# Reading a nanobody's grip on Ndc80, one mutation at a time

The surface in question is mostly helical: a stretch where greasy side chains sit among acidic ones, bordered by a short loop that carries an acid of its own. It belongs to the kinetochore protein Ndc80 from the worm Dracunculus medinensis, in a construct that may be a single domain of the protein. Ndc80 helps attach chromosomes to microtubules during cell division. The binder is a nanobody, a single antibody domain that reaches its target mainly through three loops, CDR1, CDR2 and CDR3. No laboratory measurements were used here: the structures and the effects on binding are all computed predictions.

Target sequence: MINSGYQFSSNDALRNVTRKEFGAMFEFIVQQLDPNYKLNGKLEEIPKFFHDFGYPVVIKLSTMQTIGAAHTMPHLYGALSWLIDAIEENLEMLKREMEDQKLDLEKLQNLNDHLNENCQQLQMKKV

Starting binder sequence: QVQLQESGGGLVQAGGSLRLSCAASGNIFILSPMGWYRQAPGKEREFVAGILITGRTDYADSVKGRFTISRDNAKNTVYLQMNSLKPEDTAVYYCAVNRGYSLRGGDYIVYWGQGTQVTVSS

The two are predicted to dock like this:
């Protein structure tokens, strides 16, 4: 009987992510910035991306070889969380800028309407 | 608020090269697509080149093979290397930041730079 092959632990099953699965999580996050982004199994791109992006913790290429290990995954999930937070902050900044531009345009349109109303009233008084 | 400052424009002879730079001011990483546009006298502003944070690029047909866009994400800076310049490349060149996926069309430009003049003499 091979039932002793239960190698599943309740907490570690949620942290026993494969290299392919971790790559897919990273790919999904970057696809929020580039929908056509494909990692294509090139896990070496992940440490380079975080370095080029200014992540304050160095992610070594060798760390990609230990994906799934209990000592590695908190660091890698921390990096993904940092990236998600950075993306959200950037989107909120752009959203605020677009709303401010709409408000400025609305102010100018209201002023223009007010001036047009005054011009019409002055013309009516000339009679 | 992000401000874009272009530099590197000037007068150059046909066949020459220039490198434009666009630095984004502010203390936030620009994750949005960045690109270069140009406006020649009497013409509408046109797309020249764009680059995503991932390094994916696109170019107008008129500049493919001659111009190269790149970005330094840590410096919030985008570059345009312009080689084999022609008099037809004479224009004011503008740096831009797009909301969303500017290379798909329909996206809004969120920030424009002031522009830098490029003049190519024959």

Residues are numbered sequentially along each chain, not by an antibody scheme.

In the starting model, the binder's CDR2 covers the target's loop. Its Arg56 forms a salt bridge with the target's Asp34, Thr54 hydrogen-bonds to the same acid, and Ile53 packs against the target's Leu33 and Phe53. CDR1 lies nearby, with the binder's Leu31 against the target's Leu33, Phe53, Ile87 and Asn90. CDR3 reaches the target's helix around Leu94, Glu97 and Met98. Each design below changes the baseline, meaning the best design so far.

## 1. F29R

F29R, in CDR1, appears beneficial to binding in the predictions, so it joined the baseline. The binder's Phe29 had made only marginal contact with the target's Phe53 and Asn90. Arg29 packed against Phe53 instead. A likely reason is that arginine's longer side chain reaches the target where phenylalanine's fell short.

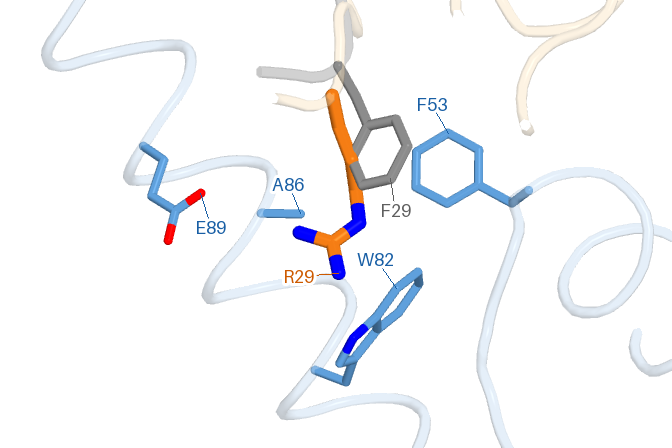
Close-up of F29R, with the old side chain in gray, the new one in orange and the target's Phe53, Trp82, Ala86 and Glu89 in blue. Here and below, any dashes link polar atoms that lie close in one sampled model; a bond that most other predictions lack is treated as absent in the text.

## 2. I30Y

The I30Y variant, next door in CDR1, is predicted to be less able to bind the target, and the baseline stayed as it was. Neither the binder's Ile30 nor its replacement, Tyr30, held a steady contact with the target. The one recorded loss was elsewhere: the binder's Arg99, in CDR3, no longer packed on the target's Leu94. The contacts don't show how the mutation would cause that, so the result is only partly explained.

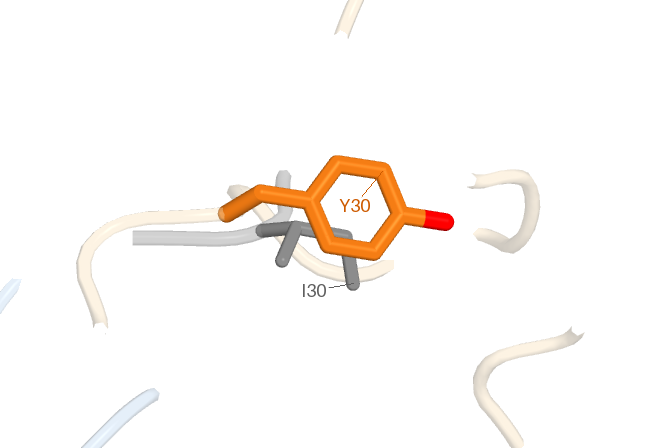
Close-up of I30Y, where no target residue is close enough to be drawn.

## 3. I53W

I53W: a much worse binder, by prediction, and the mutation was dropped. In the baseline, the binder's Ile53 sat in CDR2 and packed against the target's Leu33 and Phe53. The variant gave no trustworthy binding arrangement, so Trp53's contacts cannot be read. Tryptophan is also nonpolar, which makes its much greater bulk the likelier problem.

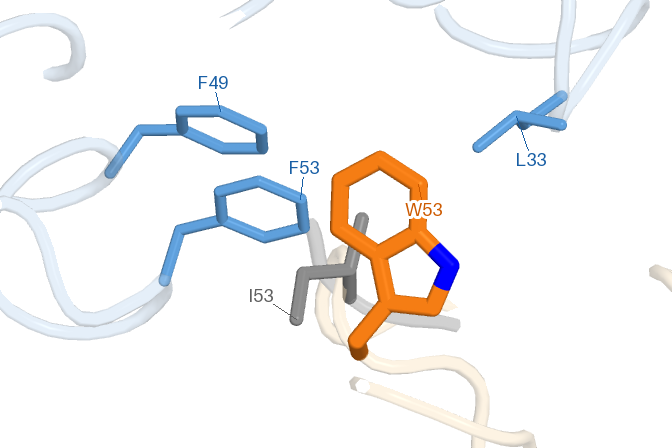
Close-up of I53W beside the target's Leu33, Phe49 and Phe53.

## 4. R56I

With R56I in place, the binder is predicted to bind the target far worse, so Arg56 was kept. This CDR2 residue had formed a salt bridge with the target's Asp34, while its side chain also hydrogen-bonded to the backbone of the target's Asn36 and packed on that residue. The model of the variant was too uncertain to show what Ile56 did. Still, isoleucine has no charge and cannot hydrogen-bond through its side chain, so losing those polar links probably accounts for much of the drop.

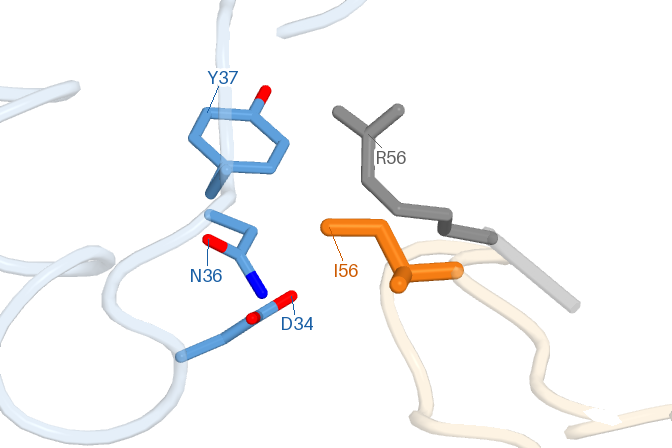
Close-up of R56I beside the target's Asp34, Asn36 and Tyr37.

## 5. Y111V

Y111V, in CDR3, appears beneficial to binding, again as a prediction, and it was carried forward alongside F29R. The binder's Tyr111 had packed on the target's Met93, whereas Val111 packed on Glu97. The binder's Val2, a framework residue, now packed on Met93 and made a backbone hydrogen bond to Glu97. In exchange, the binder's Val110 lost its packing on Glu97. Valine is much smaller than tyrosine, which may have made room for Val2 to come closer.

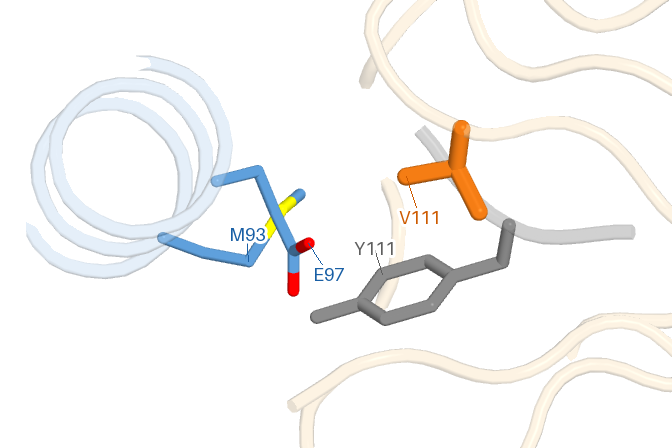
Close-up of Y111V beside the target's Met93 and Glu97.

## 6. Y101L

The Y101L variant is thought to leave this binder better able to bind the target, according to the predictions, and it too entered the baseline. Residue 101 lies in CDR3. The binder's Tyr101 had packed on the target's Gln32, Leu33 and Pro35; Leu101 kept the last two and gave up Gln32. Leucine's wholly nonpolar side chain may simply suit Leu33 and Pro35 better. Contacts also appeared elsewhere, with the binder's Ile28 on the target's Glu89, Ile30 on Met93 and Val110 on Glu97.

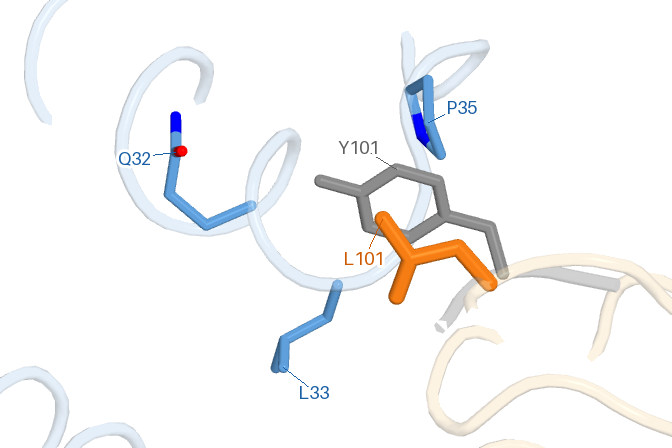
Close-up of Y101L beside the target's Gln32, Leu33 and Pro35.

## 7. I30Y, on the updated baseline

I30Y: a much worse binder, as modelled, and Ile30 stayed. By this point the binder's Ile30 packed on the target's Met93, a contact it had lacked when this mutation was first modelled. Tyr30 only grazed the target's Asn90. The binder's Ile28 also lost its packing on Glu89, and its framework residue Asn73 lost Phe53, while Val110 gained packing on Leu94. Tyrosine is larger and more polar than isoleucine, which may make it a poor partner for Met93.

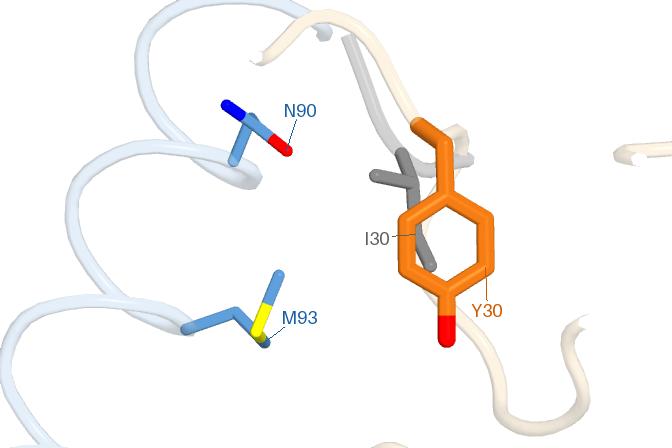
Close-up of I30Y in the updated baseline, beside the target's Asn90 and Met93.

## 8. V111Y

With V111Y in place, the binder is predicted to bind the target worse, and Val111 was retained. This mutation undid Y111V while leaving the rest of the baseline alone. The binder's Tyr111 packed on both Met93 and Glu97 of the target, more than Val111 managed with Glu97 alone. Yet the binder's Val2 lost both its packing on Met93 and its backbone hydrogen bond to Glu97. That mirrors the earlier swap and fits the idea that a bulky residue 111 crowds Val2 out.

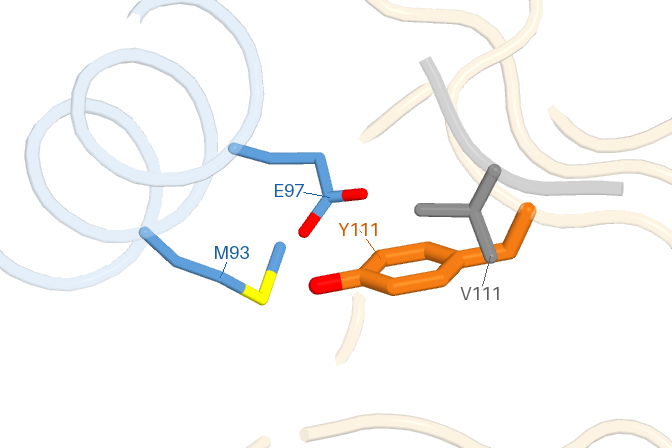
Close-up of V111Y beside the target's Met93 and Glu97.

## 9. S32N

S32N, in CDR1, appears strongly detrimental to binding in the predictions, so the baseline did not change. The binder's Ser32 hydrogen-bonded to the target's Asn90. Asn32 kept that bond and added packing on Leu94, so the local picture looks no poorer. The losses came from its neighbors, as the binder's Ile28 left Glu89 and Ile30 left Met93. Asparagine's larger side chain may have disturbed the fit of the loop.

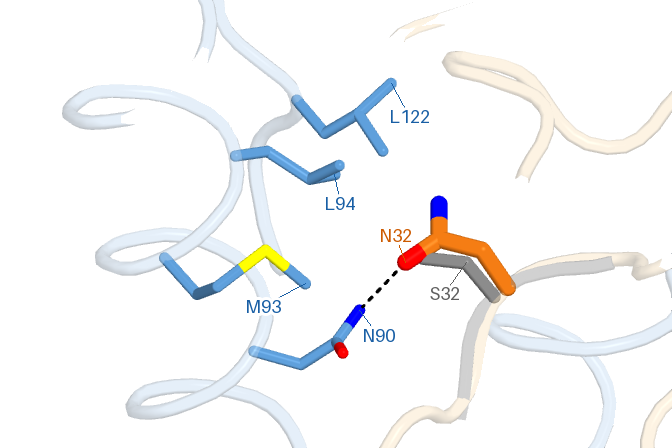
Close-up of S32N beside the target's Asn90, Met93, Leu94 and Leu122.

## 10. L31M

The L31M variant is predicted to be about as able to bind the target as before, and the baseline kept Leu31. Both versions of this CDR1 residue packed on the target's Leu33, Phe53, Ala86, Ile87 and Asn90, and both kept a backbone hydrogen bond to Asn90. Leucine and methionine are both nonpolar and similar in size, which probably explains why so little changed.

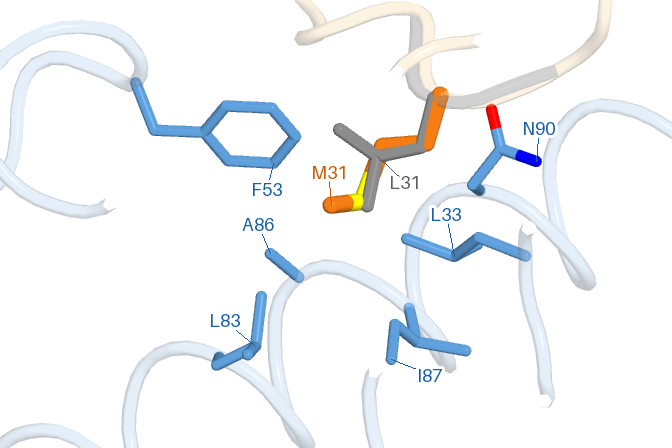
Close-up of L31M beside the target's Leu33, Phe53, Leu83, Ala86, Ile87 and Asn90.

## 11. T54N

T54N: a far worse binder, in the computed ranking, and Thr54 remained. In the baseline, this CDR2 residue hydrogen-bonded to the target's Asp34 and packed on Asp34 and Tyr37. No reliable arrangement emerged for the variant, so Asn54's contacts are unknown. Asparagine can hydrogen-bond too, so polarity alone does not explain the drop; the loss of threonine's methyl group may contribute.

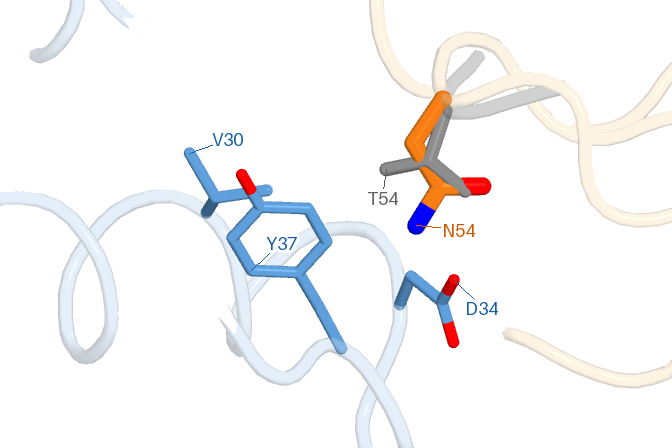
Close-up of T54N, with the variant laid onto the earlier design's pose beside the target's Val30, Asp34 and Tyr37.

## 12. V110A

With V110A in place, the binder is predicted to bind the target far worse, so Val110 was kept. This CDR3 residue had packed on the target's Glu97 and made a backbone hydrogen bond to Gln101. Ala110 kept the backbone bond but lost the packing, as might be expected of a smaller side chain. The binder's Ile30 also lost its contact with Met93.

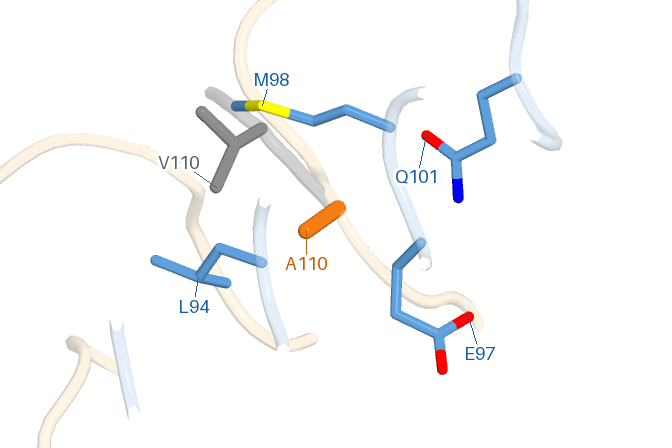
Close-up of V110A beside the target's Leu94, Glu97, Met98 and Gln101.

## 13. I109E

I109E, also in CDR3, appears highly detrimental to binding, as far as the predictions go, and it was not adopted. The binder's Ile109 touched the target through a backbone hydrogen bond to Gln101, with no side-chain contact recorded. The variant's pose was too uncertain to interpret. One plausible reason is charge: glutamate brings a negative side chain to a stretch of the target that already holds Glu97 and Asp100.

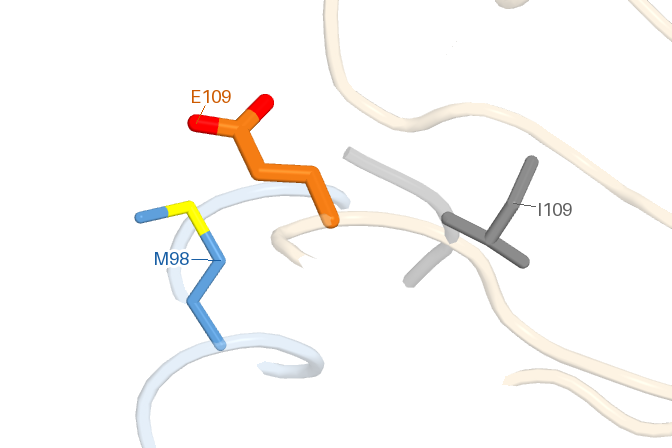
Close-up of I109E, with the variant laid onto the earlier design's pose beside the target's Met98.

## 14. R29I

The R29I variant is thought to leave this binder less able to bind the target, again by prediction, and Arg29 stayed. In the updated baseline, the side chain of the binder's Arg29 hydrogen-bonded to the backbone of the target's Phe53 and packed on Trp82. Ile29 kept the Trp82 contact and made a backbone hydrogen bond to Asn90, but the binder's Ile30 came away from Met93. Isoleucine's side chain cannot hydrogen-bond, so the lost link to Phe53 is a reasonable suspect.

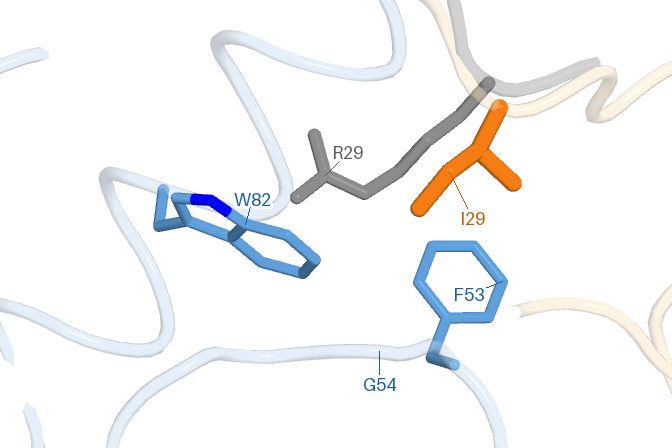
Close-up of R29I beside the target's Phe53, Gly54 and Trp82.

## 15. I53R

I53R: a far worse binder, by prediction, and Ile53 was retained. This CDR2 residue still packed on the target's Leu33 and Phe53 in the baseline. The model offered no dependable placement for Arg53. A charged side chain is a poor match for those nonpolar partners, which may be why the swap fared badly.

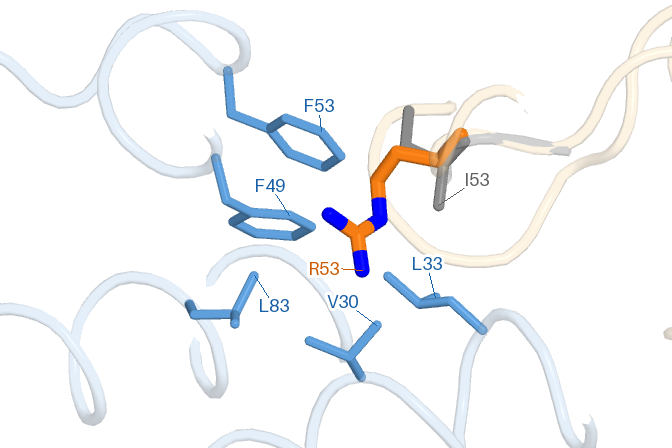
Close-up of I53R, with the variant laid onto the earlier design's pose beside the target's Val30, Leu33, Phe49, Phe53 and Leu83.

## 16. I30S

With I30S in place, the binder is predicted to bind the target far worse, leaving the baseline untouched. The binder's Ile30 had packed on the target's Met93; Ser30 made only slight contact with Phe53. The binder's Ile28 lost Glu89 and Arg29 lost its hydrogen bond to the Phe53 backbone, although Val110 gained packing on Leu94. Serine is small and polar, so it probably offers Met93 too little nonpolar surface.

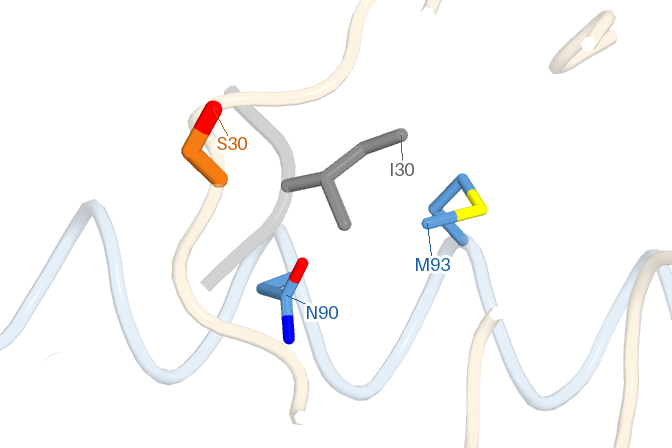
Close-up of I30S beside the target's Asn90 and Met93.

## The design that came out ahead

The best design overall carries F29R, Y111V and Y101L. It is predicted to bind far better than the starting binder, though confidence in its modelled interface is only moderate.

Final binder sequence: QVQLQESGGGLVQAGGSLRLSCAASGNIRILSPMGWYRQAPGKEREFVAGILITGRTDYADSVKGRFTISRDNAKNTVYLQMNSLKPEDTAVYYCAVNRGLSLRGGDYIVVWGQGTQVTVSS

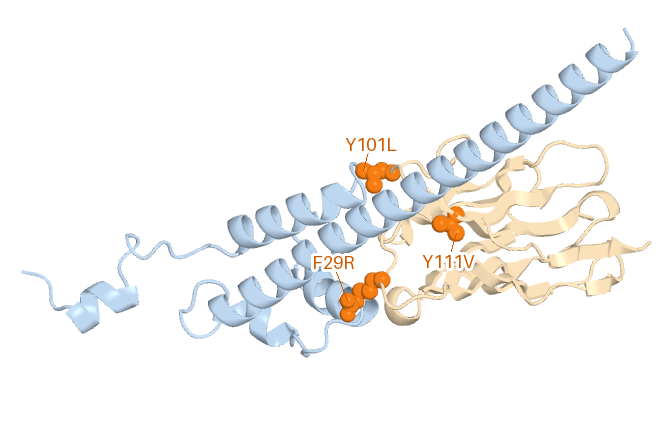
The whole final complex, with the target in pale blue, the binder in pale orange and the side chains that differ from the start shown as orange spheres.

## What this target wants from a binder

At the target's loop, the predictions favor keeping the binder's Arg56 and Thr54, which both engage Asp34. Losing the positive charge at 56 was costly in the model, and even the modest change from threonine to asparagine at 54 fared badly.

Around the target's Leu33 and Phe53, they favor nonpolar side chains of the right size. Isoleucine at 53 outranked both bulky tryptophan and charged arginine. Leucine and methionine ranked about equally at 31, and leucine was preferred to tyrosine at 101.

In CDR1, arginine at 29 ranked above both phenylalanine and isoleucine, so a long side chain that can hydrogen-bond looks useful there. Position 30 favored isoleucine over tyrosine and serine, while position 32 favored small serine over asparagine, even though asparagine kept the bond to Asn90.

Along the helix near Glu97, the predictions favor valine at both 110 and 111. Alanine looked too small at 110, and tyrosine at 111 ranked lower in both comparisons, each time without the contacts from Val2. A negative charge at 109 is best avoided.

Some doubt remains. Several variants had no reliable pose, so the reasons given for them rest on general chemistry. Other contacts, including those of the binder's Val2, Leu52 and Ala74, were never tested by direct mutation.